Biochemist: The target is the enamine deaminase RidA: MRAIVPPGMENFPAQSGYSPGMICNGFLFMAGQLGRDAQMNVIADPEAQFARAFENVGRILTEAGCAVRDIVDLTTFHVGLQSHIGLFKQVRDRFMQGHQPPWTAIGIVELSRPGLLVEIKATARLPVA

The starting binder is this nanobody: QVQLVESGGGLVQPGGSLRLSCAASGFTFDDFVMNWVRQPPGKGLEWVSDISEDGKKKTYADSVEGRFTIIRDNDKKMVYLQMTSLKTEDTAVYYCARGYNFPQFPHSLSFLSYEGQGTQVTVSS

Here is the predicted structure of the unmutated complex.
Amino acid sequence: MRAIVPPGMENFPAQSGYSPGMICNGFLFMAGQLGRDAQMNVIADPEAQFARAFENVGRILTEAGCAVRDIVDLTTFHVGLQSHIGLFKQVRDRFMQGHQPPWTAIGIVELSRPGLLVEIKATARLPVA
Amino acid sequence: QVQLVESGGGLVQPGGSLRLSCAASGFTFDDFVMNWVRQPPGKGLEWVSDISEDGKKKTYADSVEGRFTIIRDNDKKMVYLQMTSLKTEDTAVYYCARGYNFPQFPHSLSFLSYEGQGTQVTVSS
Repeated sequence: MRAIVPPGMENFPAQSGYSPGMICNGFLFMAGQLGRDAQMNVIADPEAQFARAFENVGRILTEAGCAVRDIVDLTTFHVGLQSHIGLFKQVRDRFMQGHQPPWTAIGIVELSRPGLLVEIKATARLPVA
Repeated sequence: QVQLVESGGGLVQPGGSLRLSCAASGFTFDDFVMNWVRQPPGKGLEWVSDISEDGKKKTYADSVEGRFTIIRDNDKKMVYLQMTSLKTEDTAVYYCARGYNFPQFPHSLSFLSYEGQGTQVTVSS
């Protein structure tokens, strides 16, 4: 097993007790990603927040040598799902560039900090070596 | 509704300077990366520069690095492009744009939204 820690997330294992990603048996398992910056500030604008959450997924993919097309499963957790799902789909589709992984979306009561609207849980395959 | 209004273009001689301005409204300006793109005569759009939400990270196309400076003022909701040492190949319509910064697709024009008419910069003797 190999931990994946992209630039900008170097302190997460020591400070928060989890790895951003983990490679095992040809798959990349990613911790849920949130719409917050490197200083842990929550992005207030919903569209920008959703884009930042996907940006953070992309950072882990890149560090692991994966592309967006290598995502094999997508689960998303939403505060206010009914209010935001249309906008979220637009941002998702721009990130995915035509890739269509299996997707589960679930409405929840709250995330780890006030103002968070989404957590994105993705799993990717490693490219064939 | 999103509006981006560019200004400050004009005719200038090679080696000259201009400062372009972009006024933004209708969205949470402080939460978006802002960009300048340009369209030279008879050519497609090309990316010029971007600036992070807080203004601390700036990147430039190789062709303009060292000559152009991108600046933002989040209080006034403004983006600027300070251009110096202008060359005839800098002749273009310049647009400001907002967009996403996905690491898999750096500087991709397909993630940018630009709503204005742009501002013409003409560099000639």

Structural biologist: Every structure and every effect on binding here comes from a computational prediction, not a measurement.

Biochemist: Take T to A at position 28 of the binder, numbering sequentially along each chain. Is binding stronger or weaker?

Structural biologist: Weaker, by prediction. Binder T28 hydrogen-bonds to D45 in a target loop. Alanine still touches D45 but has no hydroxyl, and the lost bond may be what costs it in this setting.

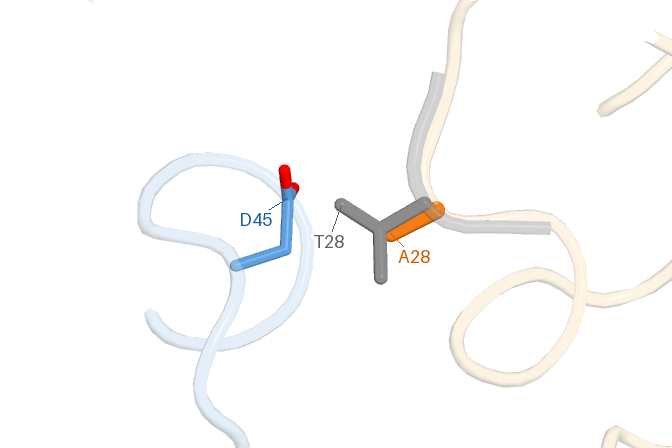
T to A at position 28 beside target D45, with the old side chain gray, the new one orange and target residues blue. Dashes in these pictures mark polar contacts in a single prediction; the text counts only contacts that most of the models share.

Biochemist: Would S to R at position 110 outcompete the running best, our starting sequence?

Structural biologist: No, it is predicted to lose. Binder S110 has no consistent partner, while arginine hydrogen-bonds to target Q97. That gain doesn't explain the decline.

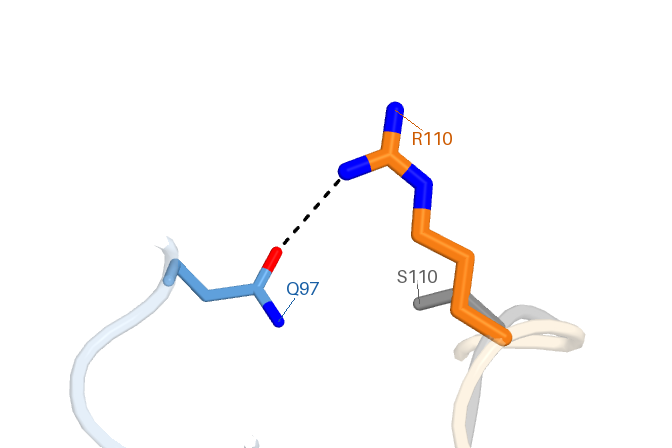
S to R at position 110, with target Q97.

Biochemist: True or false: with Y to F at position 100, the nanobody binds less well than the running best.

Structural biologist: True, far less well in the prediction. Binder Y100 lies against target E47, A51, V91 and R94 and hydrogen-bonds to E47. Phenylalanine lacks the hydroxyl, which may matter in this sequence, but the design has no reliable placement to inspect.

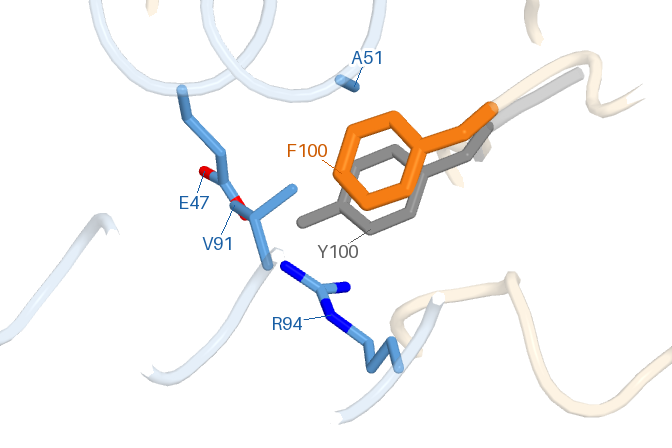
Y to F at position 100, with target E47, A51, V91 and R94.

Biochemist: Is P to F at position 103 an upgrade?

Structural biologist: No, a predicted downgrade. Binder P103 rests on a target helix at E55, G58 and R59, and with phenylalanine the binding arrangement is uncertain. Compact, rigid proline probably suits this close approach better than a bulky ring.

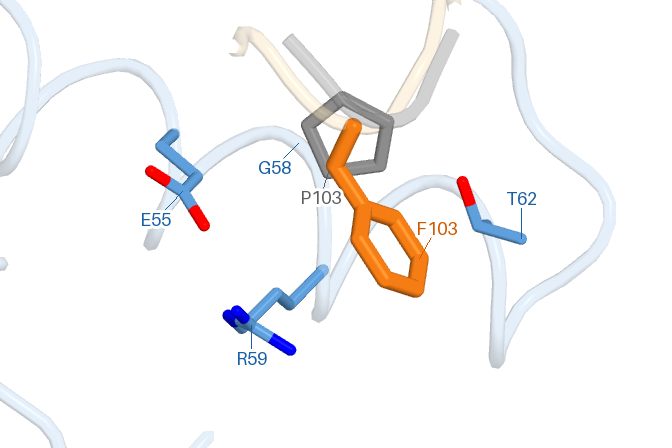
P to F at position 103, with target E55, G58, R59 and T62.

Biochemist: Stronger or weaker with F to W at position 111?

Structural biologist: Weaker, as modelled. Binder F111 leans on target R94 and Q97. The tryptophan design cannot be placed with confidence, perhaps because its larger ring lacks room.

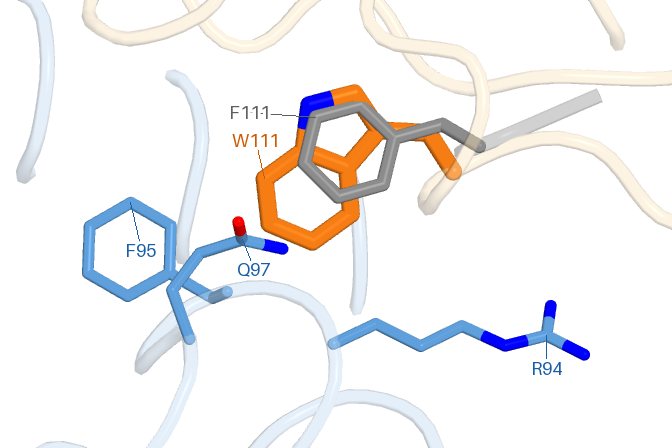
F to W at position 111, with target R94, F95 and Q97.

Biochemist: Would D to I at position 31 beat the running best?

Structural biologist: No, it is expected to lose by a wide margin. Binder D31 touches target I43 and D45 and hydrogen-bonds to the D45 backbone. Isoleucine yields no dependable pose. Its branched, nonpolar side chain may fit this loop poorly.

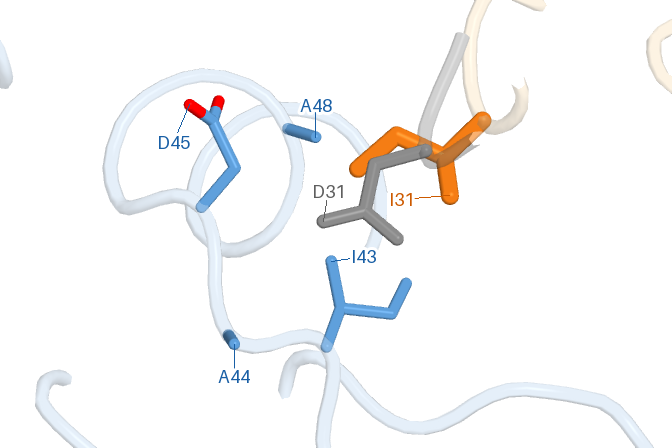
D to I at position 31, with target I43, A44, D45 and A48.

Biochemist: True or false: F to V at position 111 weakens binding.

Structural biologist: False; predicted binding improves, and this becomes the running best. Where phenylalanine lies against target R94 and Q97, valine only grazes Q97, and binder S110 gains a hydrogen bond to Q97. Together with the tryptophan result, that suggests less bulk lets the neighbouring residues settle.

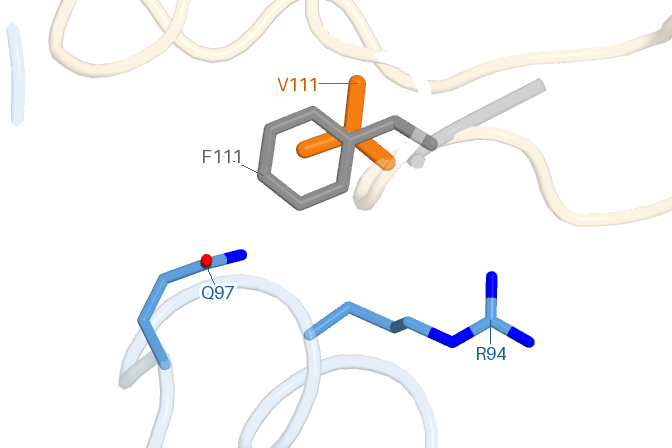
F to V at position 111, with target R94 and Q97.

Biochemist: Now combine D to Y at position 31, Y to F at position 100 and S to D at position 113. An upgrade?

Structural biologist: Yes, a predicted upgrade, and all three carry forward. Binder Y31 gives up the backbone hydrogen bond to target D45 but touches A48 as well as I43 and D45. Binder F100 loses target E47 and sits against A51, V91 and R94. Binder S113 only brushes target E47 and R94, whereas negatively charged D113 forms a salt bridge with R94.

Elsewhere, binder F32 leaves target D45, binder E53 loses its salt bridge to target R52, and binder Q104 loses a hydrogen bond to the target V68 backbone. The new charge pair may offset these losses, but no single replacement can take credit. Since F100 alone fares so badly in the starting sequence, its surroundings seem to matter.

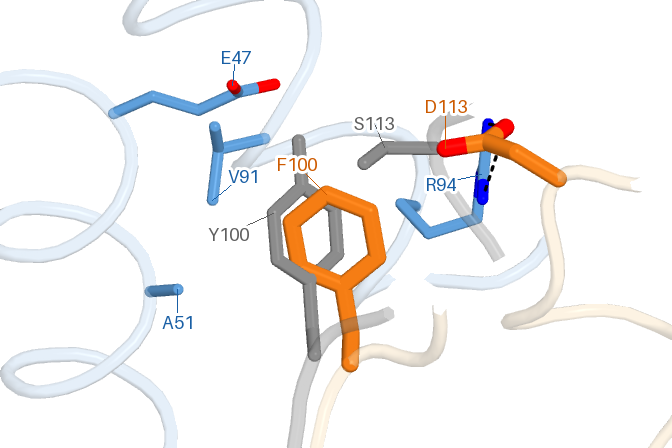
Y to F at position 100 and S to D at position 113, with target E47, A51, V91 and R94.

Biochemist: Stronger or weaker with R to N at position 98, F to H at position 105 and L to Q at position 112?

Structural biologist: Much weaker by prediction, with no trustworthy placement. In the running best, binder R98 forms a salt bridge with target E47, binder F105 contacts target V68 and Q97, and binder L112 skims target R94. Losing either the charge or the hydrophobic surface could hurt, and the effects can't be separated.

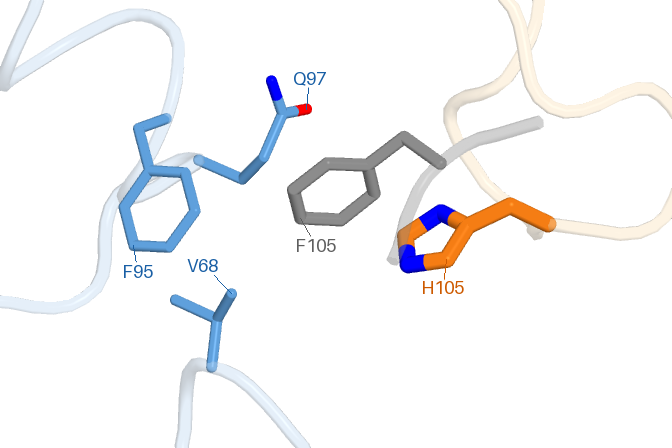
F to H at position 105, laid onto the earlier design's pose, with target V68, F95 and Q97.

Biochemist: Would T to A at position 28, made in the present running best, outcompete it?

Structural biologist: Yes, it is predicted to, and it becomes the running best. Alanine again keeps contact with target D45 and loses the hydrogen bond. This time binder Y31 comes off D45, and binder E53 regains its salt bridge with target R52, though near the like-charged target E55. Perhaps releasing the bond pays off only when the surrounding residues allow that adjustment.

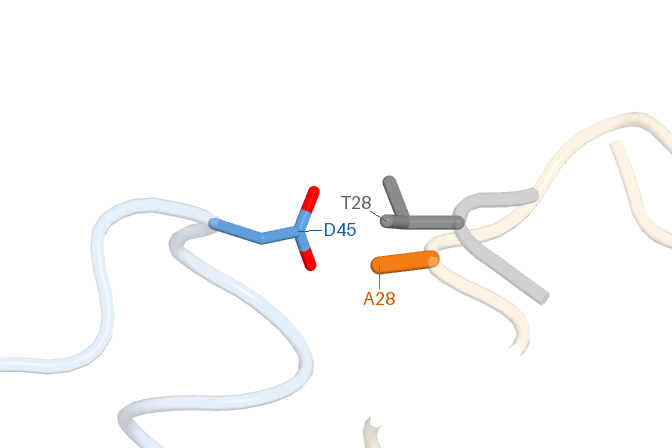
T to A at position 28, with target D45.

Biochemist: True or false: with F to L at position 105, binding falls short of the running best.

Structural biologist: True, as computed. Binder F105 rests against target V68 and Q97, while leucine only brushes T62, C66 and A67. The nanobody shifts: its F32 and F100 gain helix contacts, but its N101 loses a hydrogen bond to target E55 and its F102 leaves target A51 and F54. The ring at 105 may help hold the loop in position.

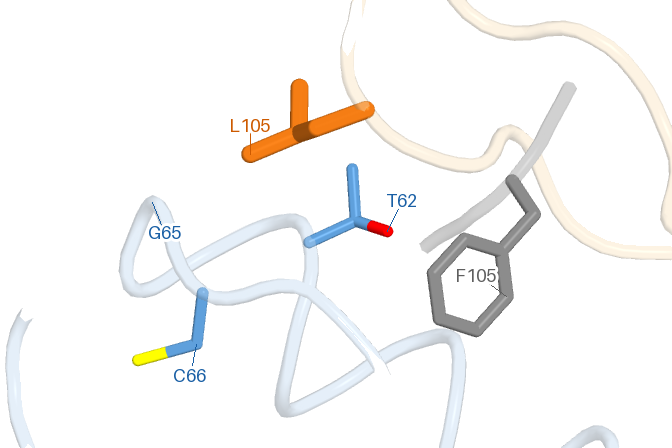
F to L at position 105, with the old binder laid onto the new pose beside target T62, G65 and C66.

Biochemist: Is it an upgrade to combine F to H at position 102, Q to L at position 104 and F to V at position 105?

Structural biologist: No, a large predicted downgrade, leaving the pose unresolved. Beforehand, binder F102 nestles among target A51, F54, E55, R94 and F95, and binder Q104 hydrogen-bonds to target T62 and the backbones of G58 and C66. Histidine is more polar than phenylalanine, leucine's side chain cannot hydrogen-bond, and valine has less reach toward target V68 and Q97. Any of these could contribute.

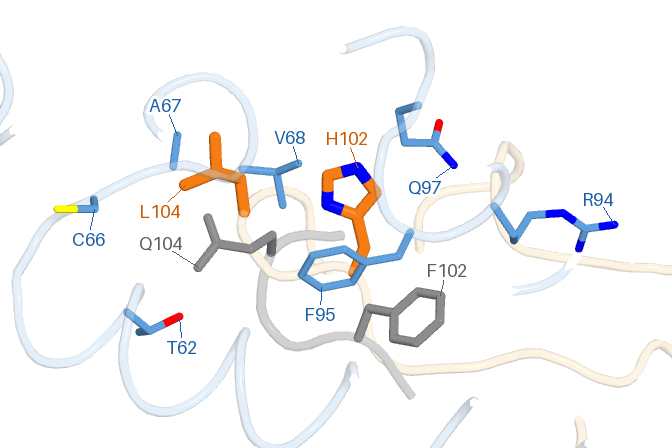
Q to L at position 104 and F to H at position 102, laid onto the earlier design's pose, with target residues including T62, C66, R94 and F95.

Biochemist: Pick the word for L to Y at position 112: stronger or weaker?

Structural biologist: Weaker, and the predicted drop is large. Binder L112 hardly meets target R94. Tyrosine adds a backbone hydrogen bond with it, and binder D113 gains packing against it too, so the contacts don't account for this outcome.

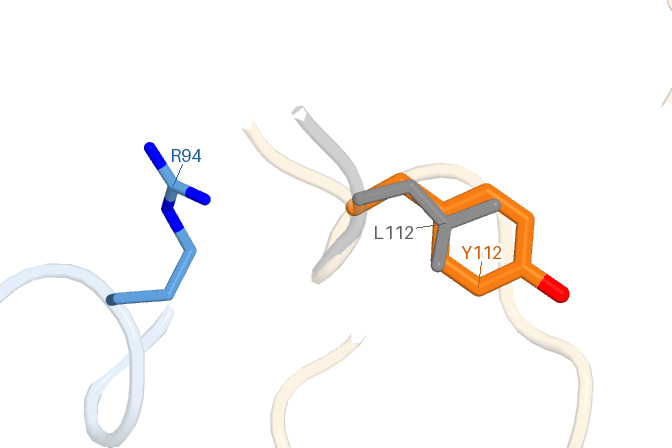
L to Y at position 112, with target R94.

Biochemist: Would L to K at position 112 outcompete the running best?

Structural biologist: No, it is expected to lose. Leucine's light touch on target R94 disappears, and lysine finds no lasting partner. The pose moves, bringing binder R98 near the similarly positive R94. Binder F32 and F100 gain contacts, but binder N101 loses its bond to target E55, and binder F102 leaves target A51 and F54. Leucine may matter mainly by supporting the loop's shape.

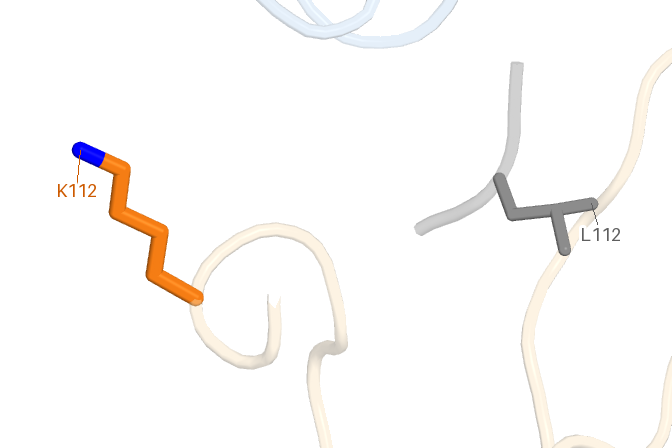
L to K at position 112, with the old binder laid onto the new pose and no target residue close enough to draw.

Biochemist: True or false: binding suffers with F to Y at position 32, F to R at position 102 and D to E at position 113.

Structural biologist: True, severely in the prediction, and no convincing pose emerges. In the running best, binder F32 touches target E47 and A48, binder F102 occupies a largely hydrophobic patch, and binder D113 pairs with target R94. Arginine would put a positive charge in that patch beside R94, which looks unfavourable, but the added hydroxyl or longer acid could also be responsible.

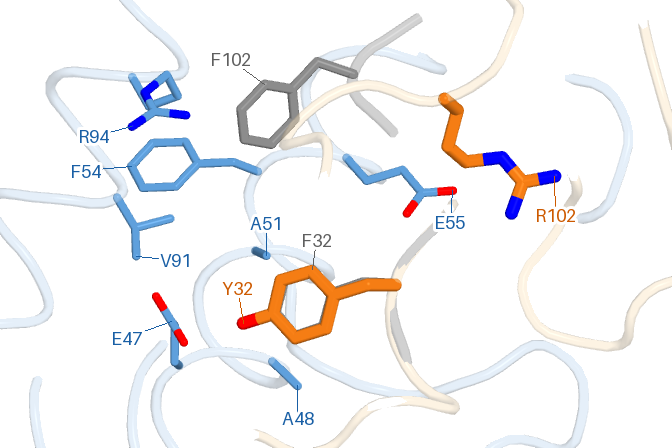
F to R at position 102 and F to Y at position 32, laid onto the earlier design's pose, with target residues including E47, A48, F54 and R94.

Biochemist: Is Q to G at position 104 an upgrade?

Structural biologist: No, a steep predicted downgrade. Glycine keeps neither glutamine's hydrogen bonds to target G58, T62 and C66 nor its contact with V68, and binder N101 stops packing against target E55. Glutamine's amide probably anchors the loop, while glycine may also loosen it.

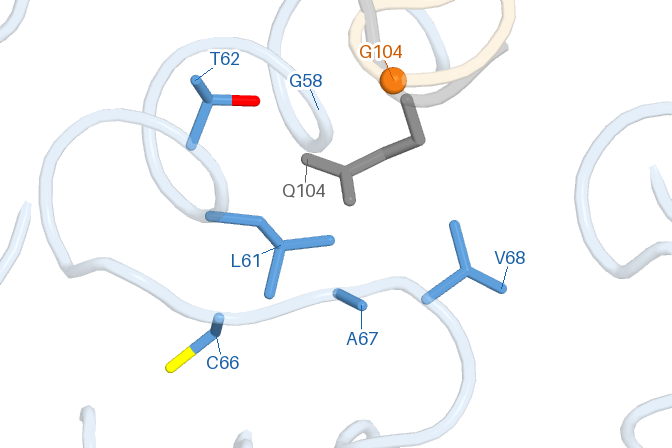
Q to G at position 104, with target G58, L61, T62, C66, A67 and V68.

Biochemist: Which design is best overall?

Structural biologist: The one carrying T to A at position 28, D to Y at position 31, Y to F at position 100, F to V at position 111 and S to D at position 113. Its predicted binding is far better than the starting nanobody's, with moderate confidence in the interface.

Its sequence is: QVQLVESGGGLVQPGGSLRLSCAASGFAFDYFVMNWVRQPPGKGLEWVSDISEDGKKKTYADSVEGRFTIIRDNDKKMVYLQMTSLKTEDTAVYYCARGFNFPQFPHSLSVLDYEGQGTQVTVSS

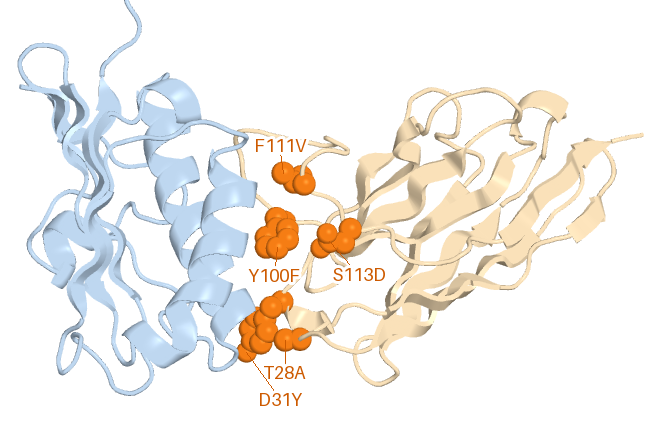
The whole final complex, with the target pale blue, the binder pale orange and side chains that differ from the start as orange spheres.

Biochemist: So what does this target want from a binder?

Structural biologist: The predictions favour a loop that lays hydrophobic rings across the target's helices: binder F100 and F102 around target A51 and R94, compact P103 by target G58, and F105 by target V68. Polar residues accompany them, with binder Q104 bonding to target T62 and nearby backbone, N101 to target E55, and S110 to target Q97. Binder R98, E53 and D113 meet opposite charges at target E47, R52 and R94, respectively, though none of those bridges is tested alone.

They also favour small valine at binder position 111 and leucine over tyrosine or lysine at 112. Binder A28, Y31 and F32 cover the target stretch from I43 to A48, but A28, Y31 and F100 are supported only alongside other replacements. They argue against extra bulk at 103 or 111, isoleucine at 31, removing the amide at 104 and giving up phenylalanine at 105. Polar replacements at 102 also look risky, though that evidence comes only from combinations.